A minibinder for a Phaeodactylibacter xiamenensis sorting domain protein

The target is the secretion system C-terminal sorting domain-containing protein from Phaeodactylibacter xiamenensis.

Target sequence: MNCFHQDDMVEWQLGDCMLTNTKTEEVPAEAITCYPNPATDALFLFTTRDHLIDRVAIFNLGGRPIAETILQGGQPLSVRELSKGIYAVTVIFEDGAVGRTKFVKQ

Starting minibinder: SEEANALIEFAEKVEAELIREIGEGEELVSRETRNKMLNLLYYAANMMGDEELYREYKRKIKSAKTPREAREVIQEIKRILEEYKRRN

Here is the predicted structure of the unmutated complex.
Amino acid sequence: MNCFHQDDMVEWQLGDCMLTNTKTEEVPAEAITCYPNPATDALFLFTTRDHLIDRVAIFNLGGRPIAETILQGGQPLSVRELSKGIYAVTVIFEDGAVGRTKFVKQ
Amino acid sequence: SEEANALIEFAEKVEAELIREIGEGEELVSRETRNKMLNLLYYAANMMGDEELYREYKRKIKSAKTPREAREVIQEIKRILEEYKRRN
Repeated sequence: MNCFHQDDMVEWQLGDCMLTNTKTEEVPAEAITCYPNPATDALFLFTTRDHLIDRVAIFNLGGRPIAETILQGGQPLSVRELSKGIYAVTVIFEDGAVGRTKFVKQ
Repeated sequence: SEEANALIEFAEKVEAELIREIGEGEELVSRETRNKMLNLLYYAANMMGDEELYREYKRKIKSAKTPREAREVIQEIKRILEEYKRRN
């Protein structure tokens, strides 16, 4: 896929891919649970959807991306290095749908 | 094991949801609750490195139609997590 060529995929992670454009279905925030919240070291992401979460990005309050990872292998995200505060989380599900939620780092 | 503790605590939250569904007379476990159980199982099985556990309990979760049946399954998963925590 190219990033503004045929599918008009919009780069939200600075690689000019992804997550931002055509055919993107947005899911309600309630479909995604960050646990524990507040978090200290590890963050588990649970979903009420039938589709697994594929990729996750974490943003600070200013909208600046802090971390991005492929959520494979059934491992939680490490948030130990993050400063205390509120963070936004964007997830991409395996079917291409997008969800957004927040957690508190303590 | 902070990860095991977090998963046990989440299992307790899911069980509380099921207890409420039982008390409200719900005939079928909600799809949302079932999916939370599947997610929990996925994290637990990967933490333990136990693919057979994943396959067995995925089948049990999908077969649990009522909140009472689902509660029995989450209680089993919680006991497995507690045993893993004790050994590790």

Every structure and every effect on binding described here comes from computation, with no experiment behind it.

We begin with Tyr43→Ala in the binder's second helix, and computed binding goes down sharply. The tyrosine lies against the target's Phe44, Leu45, Phe46, Gly74 and Gln75, and hydrogen bonds to the backbone of Leu45. With alanine, the model cannot place the binder reliably. A lone methyl group presumably leaves too much of this patch uncovered. The starting design remains our template, the best design so far and the basis for the next swap.

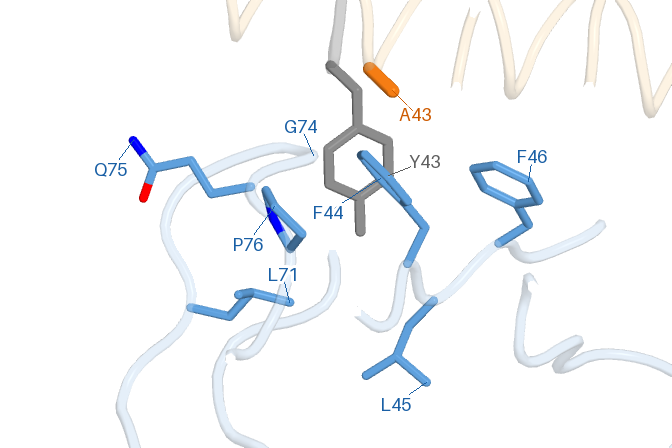
Tyr43→Ala near the target's Phe44, Leu45 and Phe46, with the old side chain gray, the new one orange and target residues blue. Only one of the repeated predictions is pictured each time, with dashes for its possible hydrogen bonds; the description keeps to bonds found in a majority of the models.

Next comes Leu7→Val, in the first helix, which is predicted to be very harmful. Leucine touches the ring of the target's Phe44, while the valine variant has no dependable bound position. Valine is also hydrophobic, but it is shorter and less suited to a helix, and either could matter. We keep the leucine.

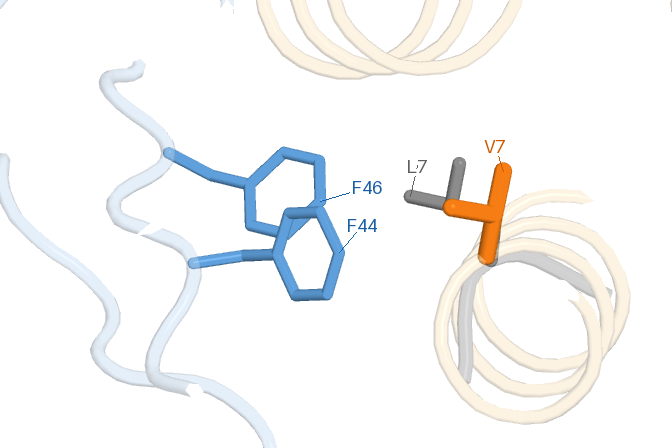
Leu7→Val beside the target's Phe44 and Phe46, with the variant overlaid on the earlier pose.

Further along that helix, we try Glu9→Lys with Phe10→Trp. The pair is predicted to be harmless, though no improvement. The glutamate touches and hydrogen bonds to the target's Tyr35, which lysine only grazes. Tryptophan keeps phenylalanine's contacts with the target's Tyr35 and Phe46 and also reaches Thr33. A loss and a gain may be cancelling, and the template stands.

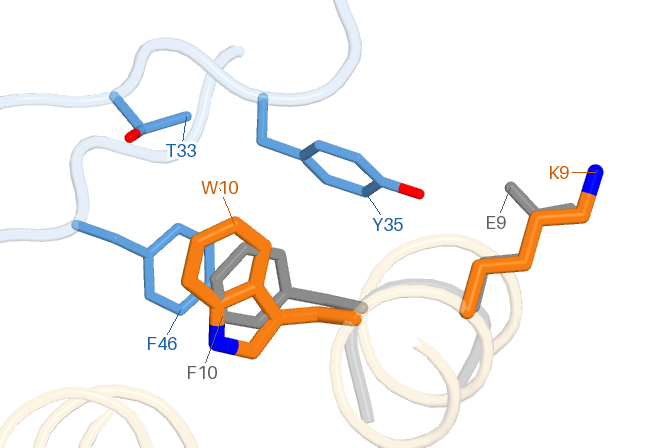
Glu9→Lys and Phe10→Trp with the target's Thr33, Tyr35 and Phe46.

The following step combines Phe10→Thr with Asn35→Met in the second helix, and computed binding goes down. Threonine still meets the target's Tyr35 and Phe46, and its backbone hydrogen bonds to Tyr35. Methionine still touches the target's Thr48, but cannot make asparagine's hydrogen bonds to Asp50 and the backbone of Thr48 and Arg49.

Nearby, the binder's Arg31 loses its salt bridge to Asp50 and its Glu32 leaves Thr48, although its Tyr43 gains the target's Pro76. The broken polar network is a plausible cause, but so is the missing ring at position 10. Neither swap is kept.

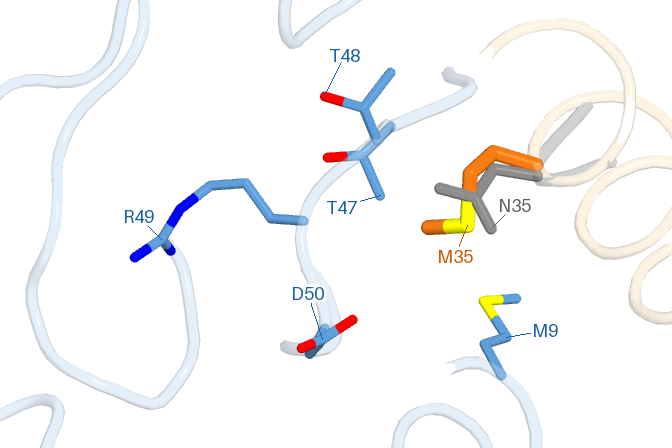
Asn35→Met near the target's Thr48, Arg49 and Asp50, with the old binder overlaid on the new pose.

At the binder's N-terminus, Glu2→Met and Glu3→Pro together are predicted to diminish binding. Methionine replaces a negative charge near the target's Asp41 with a neutral contact, which looks reasonable. However, Glu3 rests against the target's Phe44 and Pro76, and proline only brushes Phe44. Further off, the binder's Glu9, Glu32 and Asn35 each lose a contact, suggesting that the whole binder sits a little differently. We leave both glutamates in place.

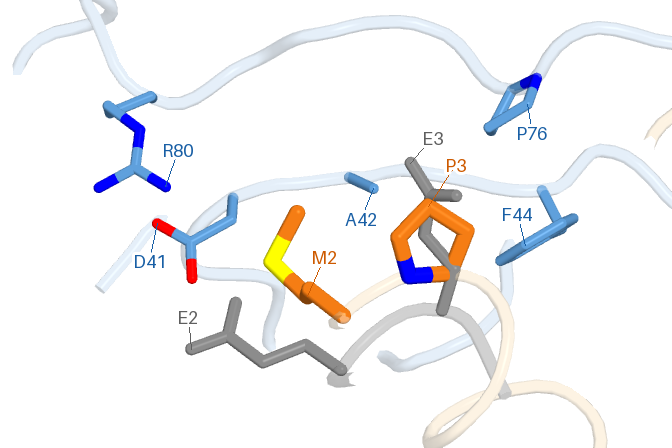
Glu2→Met and Glu3→Pro near the target's Asp41, Phe44 and Pro76.

Now Glu2→Met is paired with Glu9→Trp. This variant is far less likely to bind, by the model, which finds no trustworthy arrangement of the complex. Tryptophan puts a bulky ring where glutamate hydrogen bonds to the target's Tyr35. Since lysine is tolerated there in another pairing, bulk may matter more than the lost bond, but we cannot clear Met2 of blame. The template is unchanged.

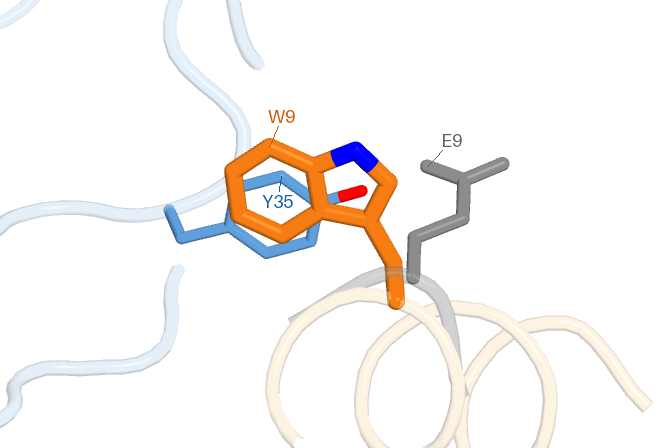
Glu9→Trp next to the target's Tyr35.

With Leu7→Met alone, computed binding goes down. Methionine touches the target's Phe44 just as leucine does, and the binder's Tyr43 even picks up the target's Pro76, so the contacts do not explain the decline. Taken with valine, it suggests that leucine's particular shape matters, and leucine stays.

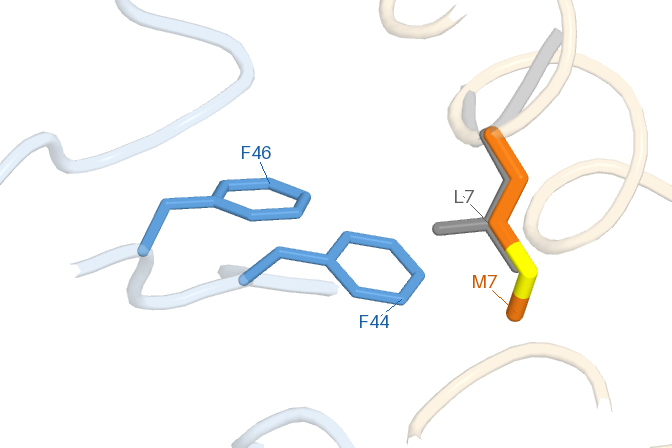
Leu7→Met beside the target's Phe44 and Phe46.

Then we try Glu3→Leu with Arg31→Lys, one swap in each contacting helix, and computed binding holds about level. Leucine covers the same target residues as glutamate, Phe44 and Pro76, and lysine preserves arginine's salt bridge to the target's Asp50. Each replacement seems able to do the old job, but without a gain neither is adopted.

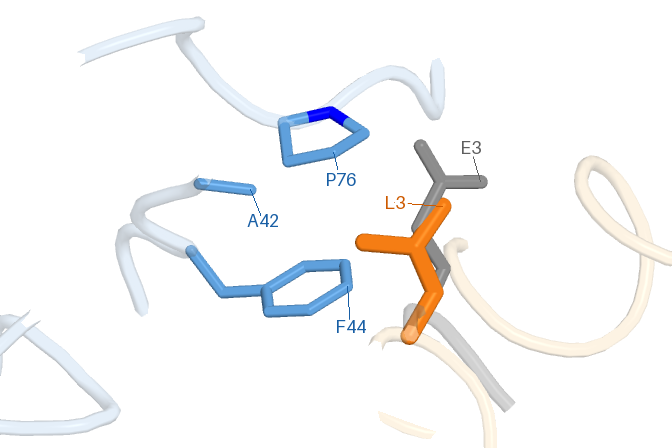
Glu3→Leu with the target's Ala42, Phe44 and Pro76.

Returning to the second helix, Tyr43→Gln is predicted to diminish binding severely, and the binder's placement becomes uncertain. Glutamine can form hydrogen bonds, but it has no broad ring to lay against the target's Phe44 and Phe46. As with alanine, the likely trouble is that nothing else in this template makes up for the tyrosine, so we retain it.

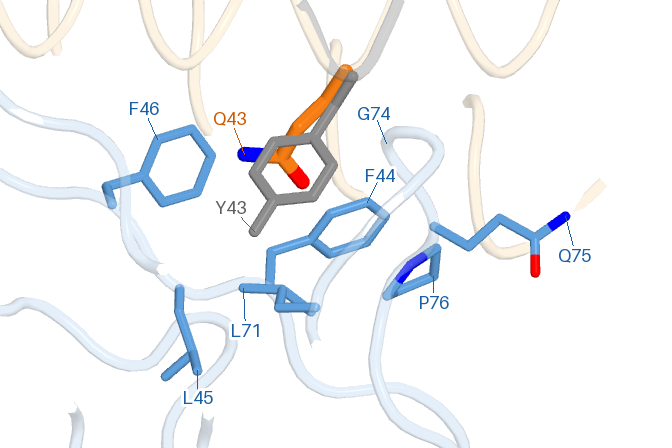
Tyr43→Gln near the target's Phe44, Leu45 and Phe46, with the variant overlaid on the earlier pose.

Our next step, Glu3→Lys with Tyr42→Arg, is predicted to boost binding. Lysine keeps the contacts with the target's Phe44 and Pro76 and adds its Ala42. Arginine extends tyrosine's contact with the target's Gly74 to Gly73, and the binder's Tyr43 now reaches Pro76. Both swaps add positive charge, which may suit a target carrying many acidic residues, though we cannot divide the credit. This variant becomes the template.

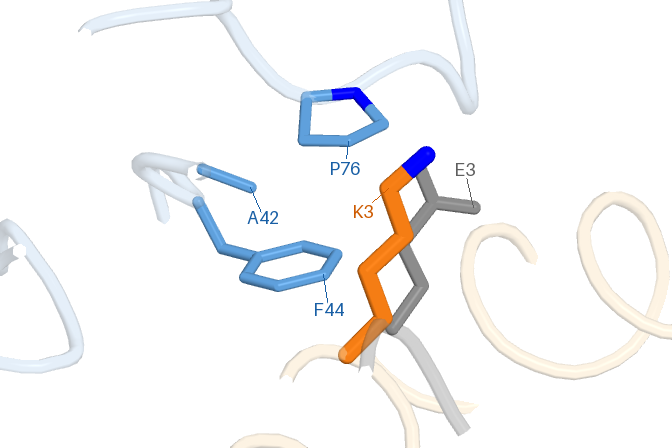
Glu3→Lys with the target's Ala42, Phe44 and Pro76.

On that template we make Ala6→Gly and Leu7→His. Computed binding goes down steeply, and no convincing complex emerges. Both original residues touch the target's Phe44. Glycine removes a methyl group and tends to loosen a helix, while histidine brings polarity to a hydrophobic contact. Either could be responsible, and both are dropped.

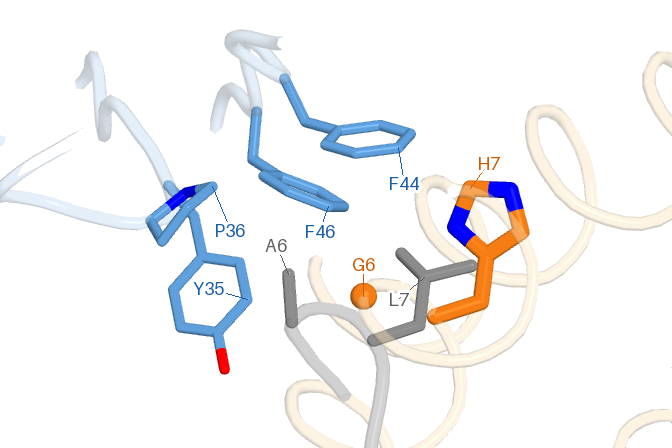
Ala6→Gly and Leu7→His near the target's Tyr35, Pro36, Phe44 and Phe46.

Leu28→Glu, in a binder loop, comes together with Tyr43→Phe. The model rates this design as much less likely to bind. Phenylalanine touches all the target residues that tyrosine does, but without the hydroxyl it loses the hydrogen bond to Leu45's backbone. That bond may matter in this template. Yet position 28, which has no lasting target contact before or after, could be affecting the binder's own fold. We keep neither swap.

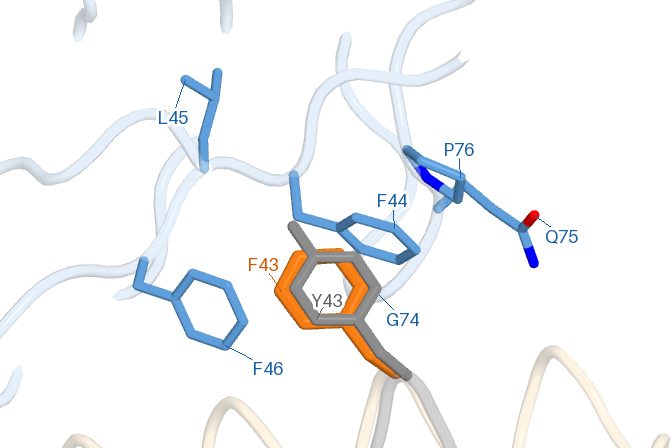
Tyr43→Phe among the target's Phe44, Leu45, Phe46 and Pro76.

One helical turn earlier than position 43, Asn39→Gly is predicted to be helpful. Asparagine touches the target's Phe46 and hydrogen bonds to the backbone of Thr47, whereas glycine hardly reaches Phe46. The contacts alone do not account for the gain. Perhaps asparagine crowds the surface, or burying its polar group costs more than the bond repays. Gly39 joins the template.

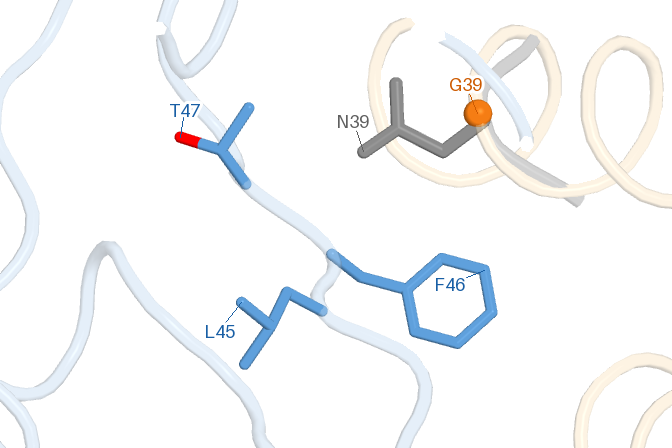
Asn39→Gly facing the target's Leu45, Phe46 and Thr47.

Another turn back, we try Lys36→Leu, and computed binding goes up. Both side chains rest against the target's Thr48, so the partner is unchanged. Leucine probably offers threonine's methyl group a better hydrophobic surface, without bringing a charge to the interface. We carry Leu36 forward.

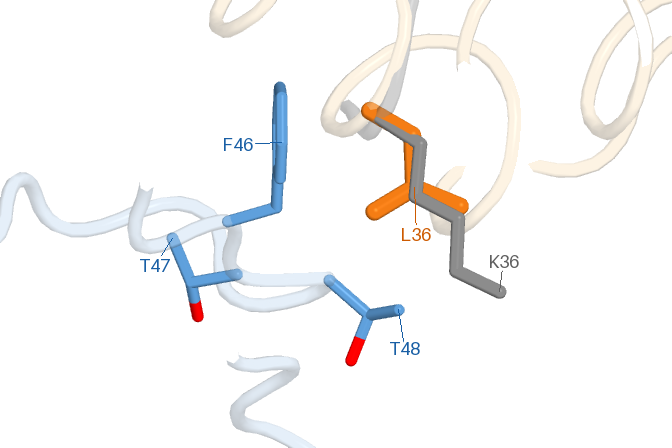
Lys36→Leu near the target's Phe46, Thr47 and Thr48.

In the binder's fourth helix, Gln75→Arg leaves computed binding essentially where it is. Neither side chain makes a persistent contact with the target, so extra positive charge this far from the interface appears to offer little. The template keeps its glutamine.

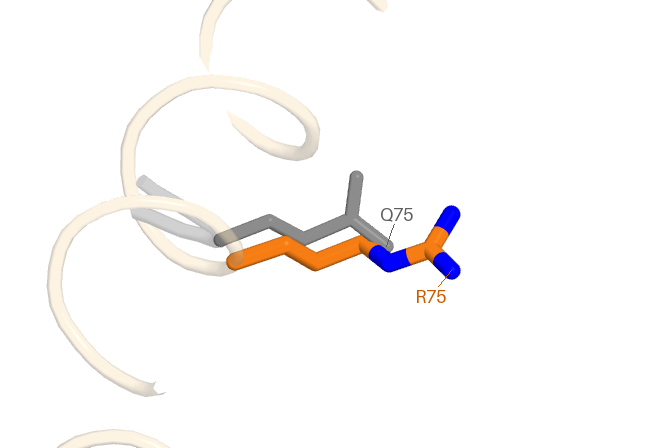
The binder's Gln75→Arg, with no target residue close enough to draw.

Now we combine Tyr43→Ala with Asn46→Tyr, and the design is more likely to bind, by the model. Alanine retains only the contact with the target's Phe44, giving up the rest, including the hydrogen bond to Leu45. At position 46, asparagine's hydrogen bonds to the backbone of the target's Gly73 and Gly74 give way to a ring lying against Gly74, Gln75 and Pro76, all previously touched by Tyr43.

Recall that Tyr43→Ala alone is predicted to be very harmful in the starting design. The new tyrosine seems to take over part of the old one's role, with alanine perhaps making room, although the template has also changed in between. Both swaps are carried forward.

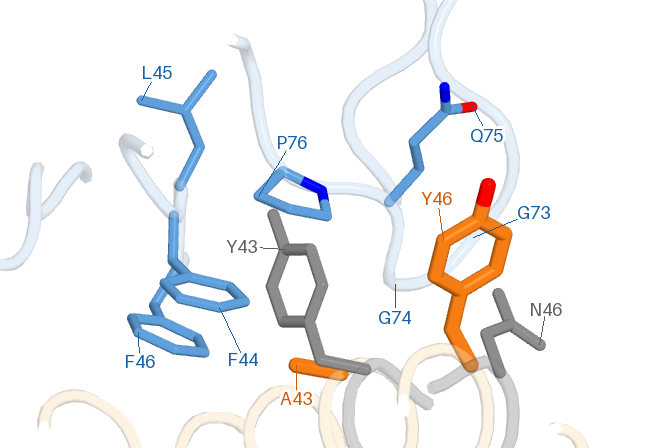
Tyr43→Ala and Asn46→Tyr with the target's Phe44, Gly74, Gln75 and Pro76.

Back in the first helix, Lys3→Arg is predicted to be harmless, with no real benefit. Arginine forms a salt bridge to the target's Asp41 and still touches its Ala42 and Phe44, but lets go of Pro76. The trade appears even, so lysine stays.

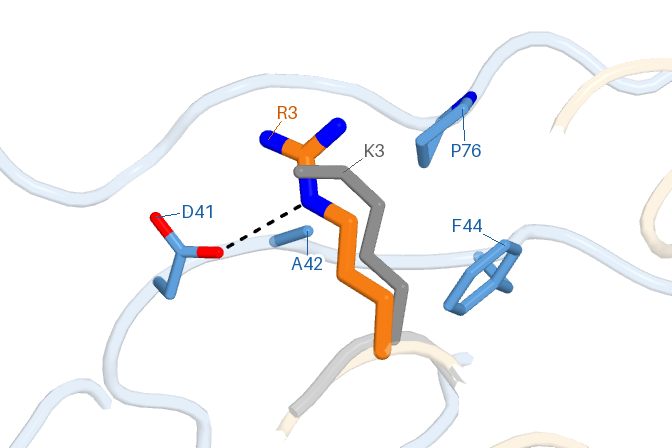
Lys3→Arg with the target's Asp41, Ala42, Phe44 and Pro76.

When Lys3→Arg is joined by Arg42→Glu, computed binding again scarcely moves. Arg3 makes the same trade as before. At binder position 42, arginine's contact with the target's Gly73 becomes a faint brush of glutamate against Leu52, Gly73 and Gly74. Reversing the charge costs little, which suggests that a positive residue is not essential there in this design. We stay with the template.

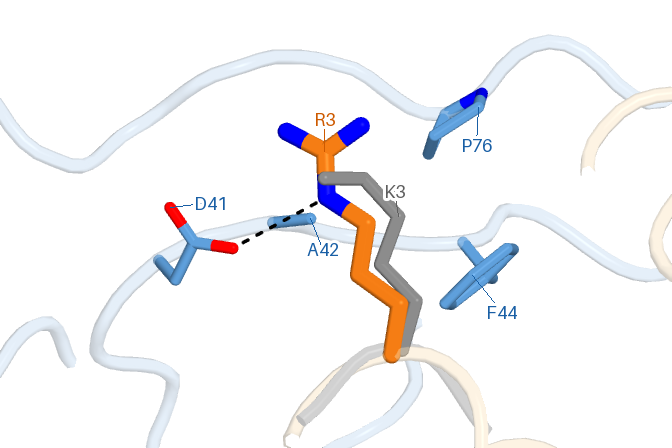
Lys3→Arg near the target's Asp41, Ala42, Phe44 and Pro76.

The pair Ala43→Met and Tyr46→Arg is predicted to diminish binding greatly, and the model cannot settle on a bound position. Methionine adds bulk beside the target's Phe44, while arginine replaces the ring over Gly74, Gln75 and Pro76 with a flexible, charged chain. Neither position now holds a tyrosine, a plausible cause, though crowding could contribute. Both swaps are discarded.

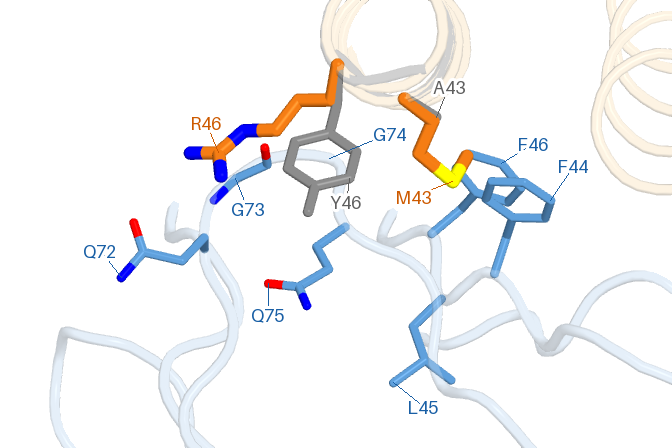
Ala43→Met and Tyr46→Arg near the target's Phe44, Gly74 and Gln75, with the variant overlaid on the earlier pose.

The best design overall therefore carries Glu3→Lys, Lys36→Leu, Asn39→Gly, Tyr42→Arg, Tyr43→Ala and Asn46→Tyr. It is far more likely to bind than the starting design, by the model, and its interface is predicted with confidence.

Final minibinder: SEKANALIEFAEKVEAELIREIGEGEELVSRETRNLMLGLLRAAAYMMGDEELYREYKRKIKSAKTPREAREVIQEIKRILEEYKRRN

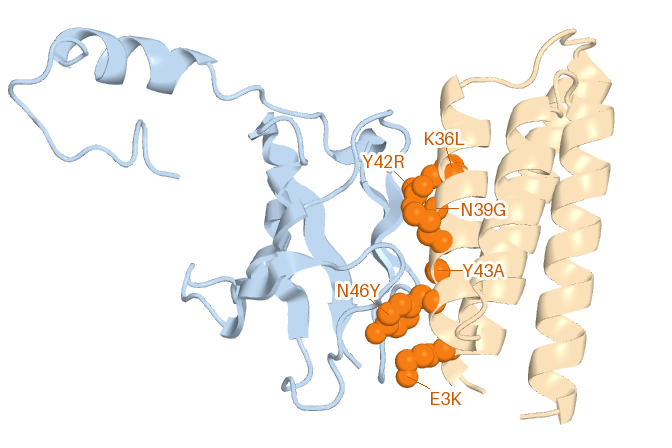
The whole final complex, with the target pale blue, the binder pale orange and side chains that differ from the start as orange spheres.

So what does this target want? The predictions favor covering its exposed aromatic residues, Tyr35, Phe44 and Phe46, with closely fitting side chains. On the binder's first helix, that means leucine at position 7, alanine retained at 6 and an aromatic ring at 10. Position 3 is more forgiving, accepting several longer side chains against Phe44.

On the second helix, the predictions favor a tyrosine over the target's Gly74 to Pro76, best supplied from position 46 with alanine at 43. They prefer glycine to asparagine at 39, and leucine to lysine at 36, against the target's Thr48. They also support keeping the polar network around the target's Asp50, with asparagine at binder position 35 and a positive residue at 31.

The changes to avoid, by the model, are replacing Leu7 even with similar residues and leaving both 43 and 46 without tyrosine. Proline at 3 and tryptophan at 9 are suspect too, though each is seen only in a pair. Finally, an extra hydrogen bond or salt bridge does not guarantee better predicted binding, and here the fit of the side chains often seems to matter more.